User: The target is an NAD(P)-dependent oxidoreductase from Cytophagia: MKKNISIYGGGWVGAPLAFKLALAEFEVTVSASSAHKQAKHPNIKVVEFRAEPNMEKGLWDEMNQSEIQIWAIPPRRKKNSEEFYLQILQDWLSVLDEKIVKKIIFLSSTSIYQNVSDIVDEKSAIVETSLMAQAEQLIQASKIPSVTLRLGGLMGGDRFVAKYFSGRRNDGANCPVNYVHKDDVVALCTLTVEKINKGIYNIVAPIHPTKGEVGENDIEKRNMPAGTWDYSQPCLGGKIISGEKITKELKYQFKHPDPMEF

The starting design is an 81-residue minibinder: MYEEKFKKYLKKALKAAENEEEFKKAVYYLSKAHIYAIYAKYEGKKLGLDLKKGEVFYNEKYMTGEERKKLEKLLKRIFER

This is the structural model for those sequences.
């Protein structure tokens, strides 16, 4: 018997995730600010929904009835957006009925980790005051079992590496990157729906070239304007984030293990 | 093997450091060696480099005494700039 799934945020990860889950015969409700941009499938219901702070509780009714709740809305980079993001999460969690909702999947970020020159895994120290740490704390305080997926720097499609470095002065040339391709995020989220009931997991490609290596390589490959890089500065606090917990548990092999090939 | 890549990049870093015009390349190679020293912890190996403090600890299994001395000179130059 297939479970009903709600995905909050039908954007760059959420839309392809909704489609992949629908192809796996799940009934998917996905939120979007515009229904016209979502893939059509008989198992996908698109709800025009924008999460705002202090929404009337009835406005959540189309989204909060599914047994699996996936939060894929990223925080905004605007002034005061952090306070609103946490309020929205609190509001959402307050309208989830634990007799109906059996699992939360929360898309978090590896930016939560402290900058150390070491292997960093899910037991490593985090920046407790960061927005994502506070968000995770709200999720983990819920009585509903939750899976937190800490995503590396998201790449793929129109978010190619050169886009961020071409024609610019770039920091951290000698620092290892912790990137992940969208295809692997979608695949691992899909597997999490069926196979993981709780826990915290990093999703990061296993190969970590330096930022200068991957940046210069992708810029050259795409014939884009050169970036400016300072290789005279060593990387202090350049963490290497391990994604081995989830890949060992799910026996998963990355489709895109090397950011040099994104 | 991460140990082999560490030794490779350490030697490249120390070779590049002999030429003032290749200082940036020496720092790049040293950074690669440091990354593979971190990776070597997956193999249970501690390879004798801590760039965070600008320090070297000697481990003759992975680094000769001569390489250590050259590395200390490179680190001094990096952190005194």
């Amino acid at each position: 018997m297939k479970k009903n799934i709600s995905i909050y945020g039908g954007g760059w990860v959420g839309a392809p995730l909704a489609f992949k889950l629908a192809l796996a015969e799940f009934e998917v409700t996905v939120s979007a600010s515009s229904a016209h941009k979502q893939a059509k499938h008989p198992n996908i219901k698109v709800v025009e929904f924008r999460a705002e702070p202090n929404m009337e509780k009835g406005l959540w009714d189309e989204m909060n009835q599914s047994e699996i709740q996936i939060w894929a809305i990223p925080p905004r980079r605007k002034k005061n957006s952090e306070e609103f993001y946490l309020q929205i999460l609190q509001d959402w969690l307050s309208v989830l009925d634990e007799k109906i909702v059996k699992k939360i999947i929360f898309l978090s970020s590896t930016s939560i980790y402290q900058n150390v020159s070491d292997i960093v895994d899910e037991k490593s120290a985090i920046v407790e005051t960061s927005l994502m740490a506070q968000a995770e704390q709200l999720i983990q305080a819920s009585k509903i079992p939750s899976v937190t997926l800490r995503l590396g720097g998201l790449m793929g499609g129109d978010r190619f590496v050169a886009k961020y470095f071409s024609g610019r002065r770039n920091d951290g040339a000698n620092c290892p990157v912790n990137y992940v391709h969208k295809d692997d995020v979608v695949a691992l989220c899909t597997l999490t729906v069926e196979k993981i009931n709780k826990g915290i997991y990093n999703i990061v490609a296993p190969i970590h070239p330096t930022k200068g290596e991957v940046g210069e390589n992708d810029i050259e490959k795409r014939n884009m304007p050169a970036g400016t890089w300072d290789y005279s500065q060593p990387c202090l606090g350049g963490k290497i984030i391990s994604g081995e917990k989830i890949t060992k548990e799910l026996k998963y092999q990355f489709k895109h293990p090397d950011p040099m090939e994104f | 093997m991460y140990e082999e890549k560490f030794k490779k990049y350490l030697k490249k870093a120390l070779k590049a450091a002999e030429n003032e015009e290749e200082f940036k390349k020496a720092v790049y190679y040293l950074s690669k060696a440091h990354i593979y020293a971190i990776y070597a912890k997956y193999e249970g190996k501690k390879l004798g480099l801590d760039l965070k403090k600008g320090e070297v600890f000697y481990n003759e299994k992975y680094m000769t005494g001569e390489e250590r001395k050259k590395l200390e000179k490179l680190l001094k130059r990096i952190f005194e700039r």

Where do they meet?

Expert: The binder's second helix lies across a site made mostly of target loops. Binder F23, K24 and V27 meet the target's Y231 to P234 stretch, while binder Y28 and K32 reach E213 on a target helix. Binder S31 and I35 rest against target N174 and P176, and binder I38 and Y42 gather around target I119. The structures and binding outcomes here are all predictions, with no measured affinities to back them.

User: What does F79R/R81P do to the binder?

Expert: Predicted binding is about the same, so the start remains the incumbent, the design each variant is built on and compared with. Binder F79, in the third helix, touches target L236, whereas arginine finds no lasting partner. Position 81 has none before or after. The L236 contact appears dispensable here.

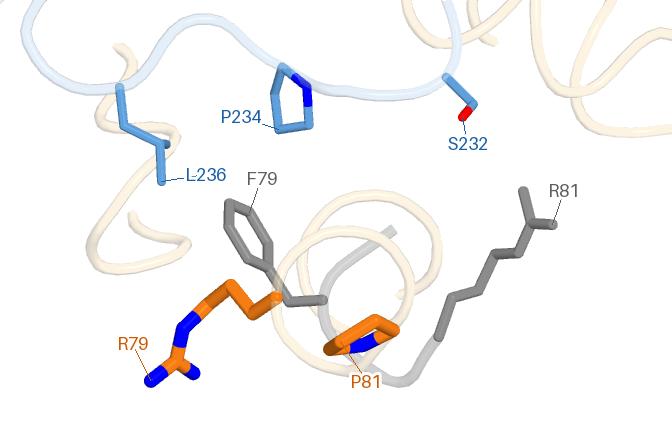
F79R/R81P near target S232, P234 and L236, with old side chains gray, new ones orange and target residues blue. Only one of the repeated predictions is pictured each time, with dashes for its possible hydrogen bonds; the text follows the consensus of the predictions, so the two can differ.

User: And F23I/V27L?

Expert: Predicted binding is far weaker. Binder F23 and V27 both lie against target S232, with V27 also meeting P234, but the variant cannot be placed reliably. Losing the flat ring or lengthening the valine may spoil the fit against this loop.

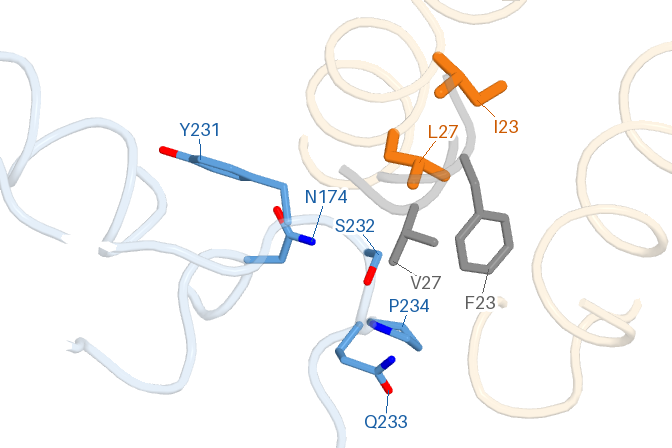
F23I/V27L beside target Y231, S232 and P234.

User: How does I38K/I78W fare?

Expert: It gives weaker predicted binding and an uncertain placement. In the incumbent, binder I38 nestles among target S117, D118, I119 and I240, and binder I78 touches target P234. A charge among those isoleucines could be costly, as could a bulky ring at the proline.

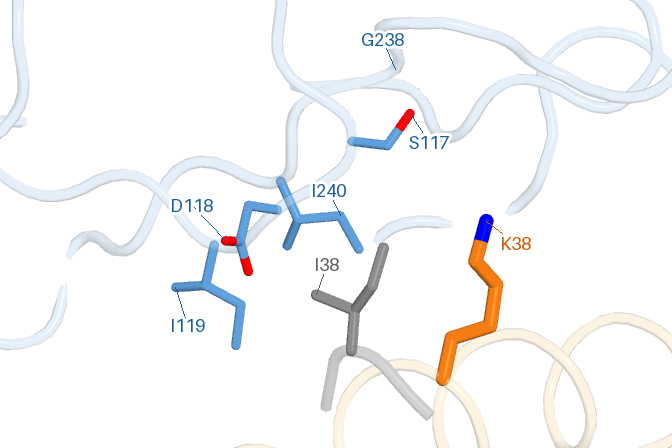
I38K among target S117, D118, I119 and I240.

User: What about K52V/R81T?

Expert: Predicted binding is essentially unchanged, and the incumbent stays. Binder loop residue 52 grazes target L236 as lysine, and S117 too as valine, while position 81 remains unengaged. Elsewhere, binder Y39 trades target H208 for I119, binder L51 gains target P234, and binder Y42 loses target E244, shifts that may offset one another.

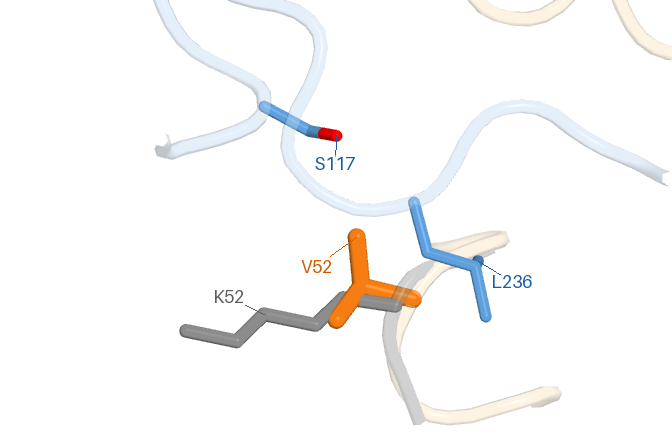
K52V near target S117 and L236.

User: What happens with S31L/I35N?

Expert: Binding is predicted to be much weaker, with no dependable bound arrangement. Leucine may crowd target N174, where the small binder S31 fits. Asparagine at 35 also puts a polar amide where isoleucine covers the nonpolar ring of target P176. Either could be responsible.

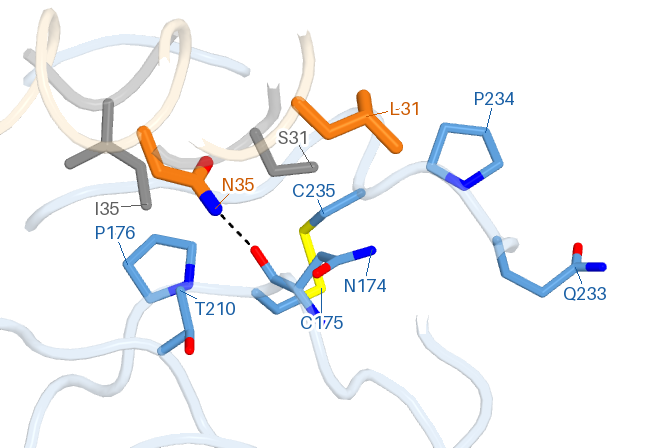
S31L/I35N facing target N174 and P176.

User: And V27L/Y42E?

Expert: This pair weakens predicted binding and leaves the new contacts uncertain. Binder Y42 leans on target I119 and E244 and hydrogen-bonds to S242, so glutamate removes a ring and might repel E244. Leucine may also fit target S232 and P234 less well than binder V27 does.

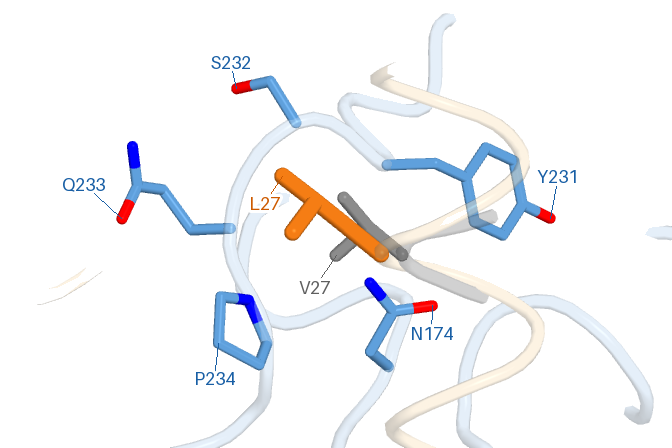
V27L beside target S232, Q233 and P234.

User: What does I35T do alone?

Expert: Predicted binding is weaker. The variant has no trustworthy placement, but this single change shows that binder position 35 matters. Threonine keeps isoleucine's branching while being smaller and more polar, so it probably covers target P176 less well.

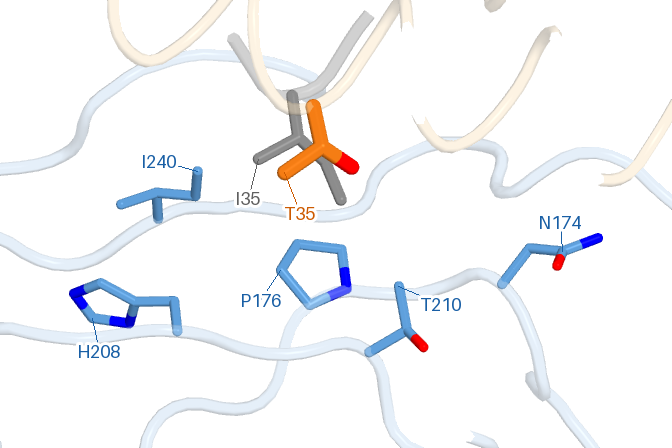
I35T near target N174, P176 and I240.

User: How about Y28K/I35R?

Expert: The prediction is weaker binding, without a clear bound geometry. Binder Y28 hydrogen-bonds to target E213 and lies against Y231. Lysine could complement the acid but lacks the ring, and arginine at 35 brings a long, charged chain to target P176. Their effects cannot be separated.

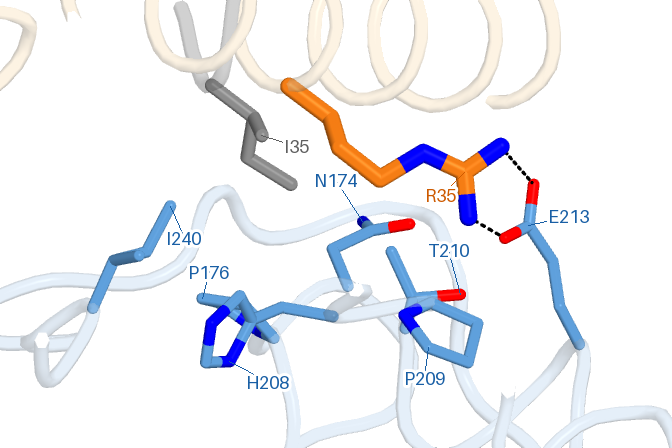
I35R near target P176, T210 and E213.

User: And K32N?

Expert: Here predicted binding is weaker. Binder K32 forms a salt bridge with target E213, which a short, neutral asparagine cannot reproduce. That loss is the likely cause, though the variant's own contacts are unresolved.

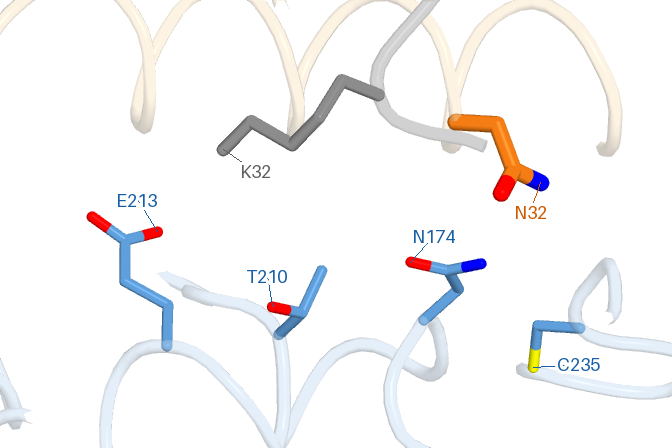
K32N near target N174, T210 and E213.

User: What comes of K24E/I38L?

Expert: Predicted binding is far stronger, and this variant becomes the incumbent. Binder E24 keeps lysine's contacts with target Y231 and S232 but sits near the like-charged D230. Binder L38 retains target S117, D118 and I119 while losing I240. Elsewhere, binder Y42 leaves target E244 and gains a hydrogen bond to D121, and binder Y39 exchanges target H208 for I119. These contacts do not readily explain so large a gain, and neither change can be credited alone.

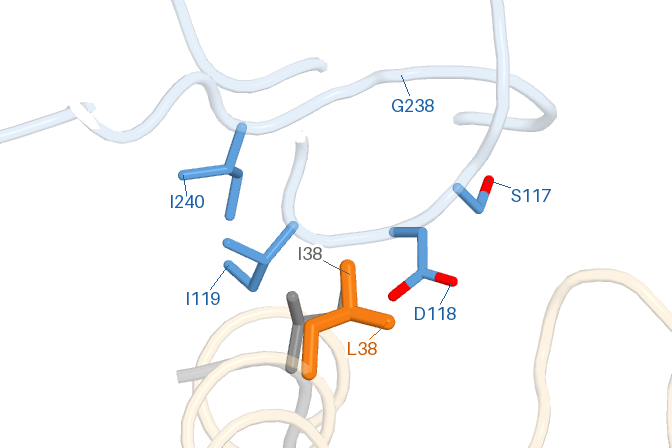
I38L among target S117, D118, I119 and I240.

User: From there, what does E24R/Y42F do?

Expert: It makes predicted binding weaker. Binder R24 forms a salt bridge with target D230, while binder F42 keeps target I119 but lacks the hydroxyl that bonds to D121. That loss may outweigh the bridge, or arginine may suit position 24 less well than its charge suggests.

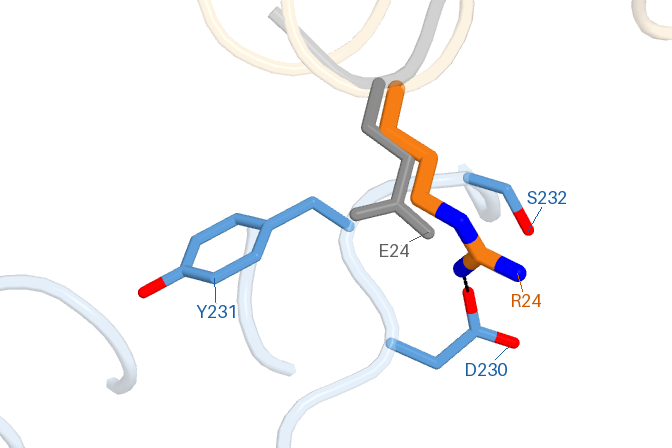
E24R beside target D230, Y231 and S232.

User: And E24L/L38Y?

Expert: Much weaker binding is predicted, and the binder's position becomes uncertain. Leucine at 24 removes the like charge near target D230 but puts a greasy group in a polar setting. Tyrosine at 38 may be too large for the space beside target S117 to I119.

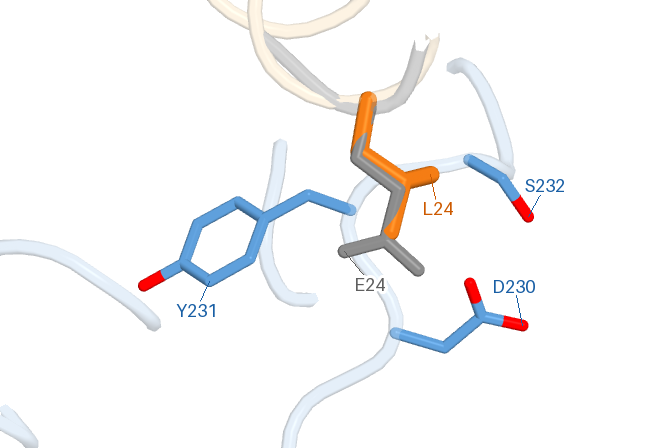
E24L near target D230, Y231 and S232, with the variant overlaid on the earlier design's pose.

User: What about E24D/I35L?

Expert: Predicted binding is far weaker, with no reliable arrangement to inspect. Aspartate keeps the charge but shortens the reach toward target Y231 and S232. Leucine alters the branching where binder I35 meets target P176 and I240. Both changes are chemically mild, suggesting that exact shape matters at one position or both.

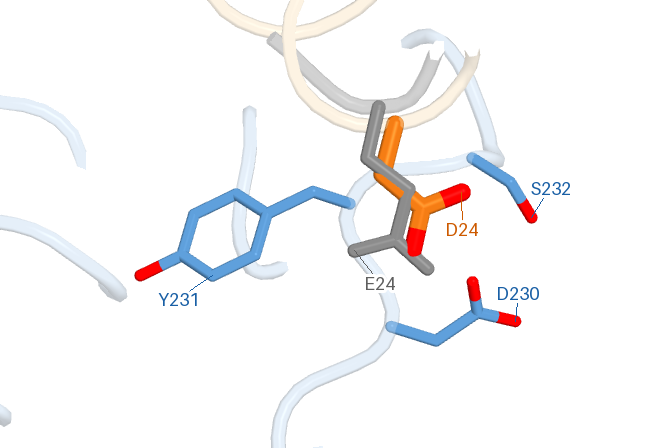
E24D beside target D230, Y231 and S232.

User: How does Y42W compare?

Expert: Its predicted binding is stronger, making it the incumbent. Binder W42 keeps target I119 and rests against D121 instead of hydrogen-bonding to it, while binder V27 loses touch with target Y231. The broader ring may cover this patch better, and tyrosine's hydrogen bond seems replaceable.

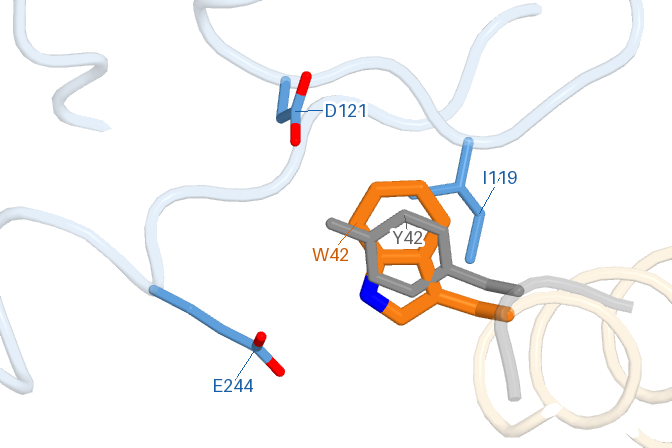
Y42W near target I119, D121 and E244.

User: And V27M?

Expert: Predicted binding comes out weaker. Binder M27 adds target Q233 to valine's S232 and P234, and binder S31 and H34 gain hydrogen bonds to the target's C235 backbone and S117, respectively. However, binder F23 loses target S232 and binder Y28 loses target Y231. The longer chain may displace its aromatic neighbors, costing more than the new contacts return.

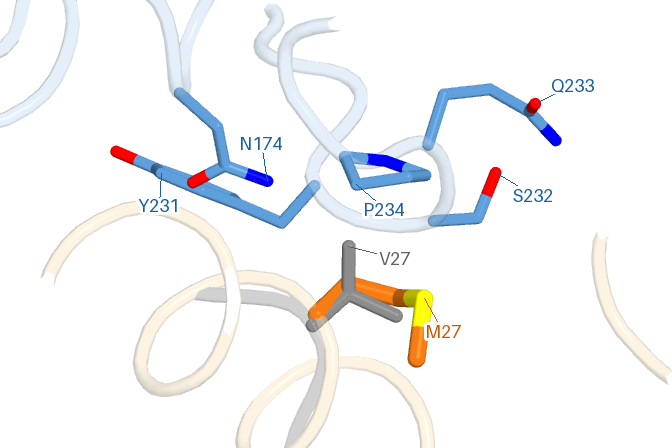
V27M beside target Y231, S232, Q233 and P234.

User: What happens with L38I/K52D?

Expert: Binding is predicted to be stronger, and both changes carry into the new incumbent. The restored binder I38 regains target I240. Where binder K52 only brushes target S117, D52 hydrogen-bonds to its side chain and to the backbones of S117 and G237. Binder V27 also recovers target Y231, although binder I35 and W42 lose target I240 and D121, respectively. Aspartate plausibly anchors the binder loop, but its share of the gain is not isolated.

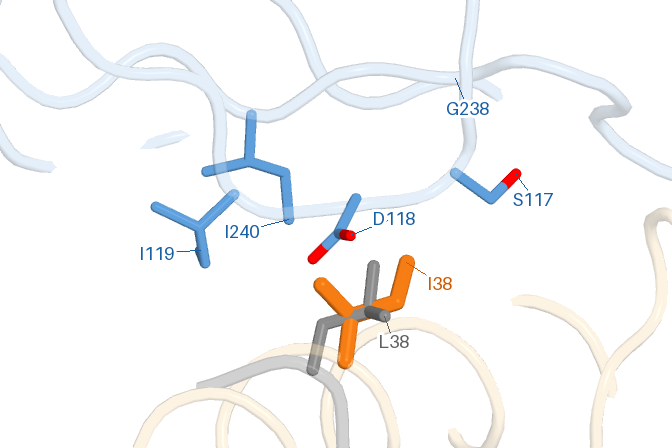
L38I among target S117, D118, I119 and I240.

User: How about V27S/Y28N?

Expert: The result is weaker predicted binding. Binder S27 hydrogen-bonds to the target's S232 backbone but loses Y231 and P234. Binder N28 keeps target Y231 and bonds to N174, giving up E213. Further hydrogen bonds appear elsewhere, yet they apparently fail to repay the lost nonpolar contact and hold on E213.

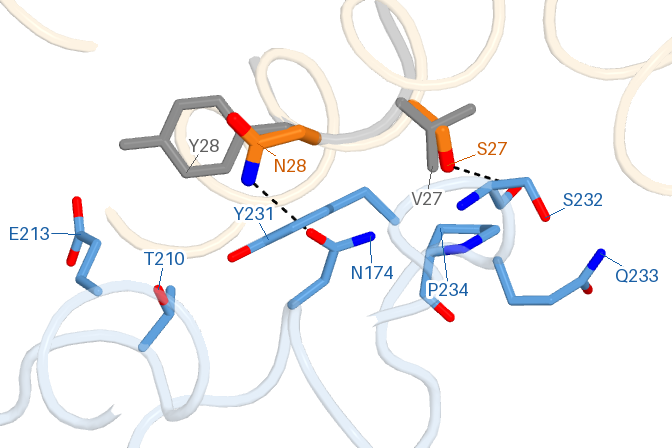
V27S/Y28N near target N174, E213, Y231, S232 and P234.

User: Which design is best overall?

Expert: It is the incumbent carrying K24E/Y42W/K52D relative to the start, with isoleucine back at 38. Its predicted binding is far stronger than the start's, and its interface is modelled with confidence.

Its sequence is: MYEEKFKKYLKKALKAAENEEEFEKAVYYLSKAHIYAIYAKWEGKKLGLDLDKGEVFYNEKYMTGEERKKLEKLLKRIFER

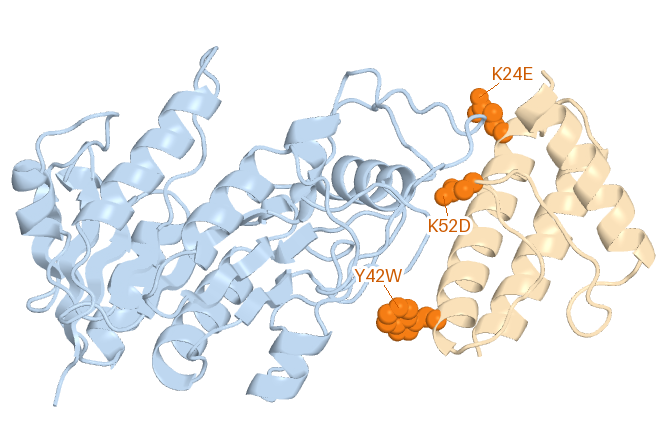
The whole final complex, with the target pale blue, the binder pale orange and side chains that differ from the start as orange spheres.

User: What does this target want from a binder?

Expert: The predictions favor a helix with closely fitted nonpolar side chains and a few well-placed polar ones. Single changes give the clearest guidance: compact V27 against target S232 and P234, positive K32 at target E213, I35 over target P176, and a broad W42 ring on target I119.

Paired changes lend less direct support to aromatic F23 and Y28, small S31, isoleucine or leucine at 38, and D52 bonding to target S117 and G237. The best designs also carry E24, despite nearby target D230.

The predictions disfavor longer side chains at 27, polar ones at 35 and loss of the charge at 32, and probably charged or bulky ones at 38. They also argue against adding hydrogen bonds or salt bridges at the expense of the existing fit.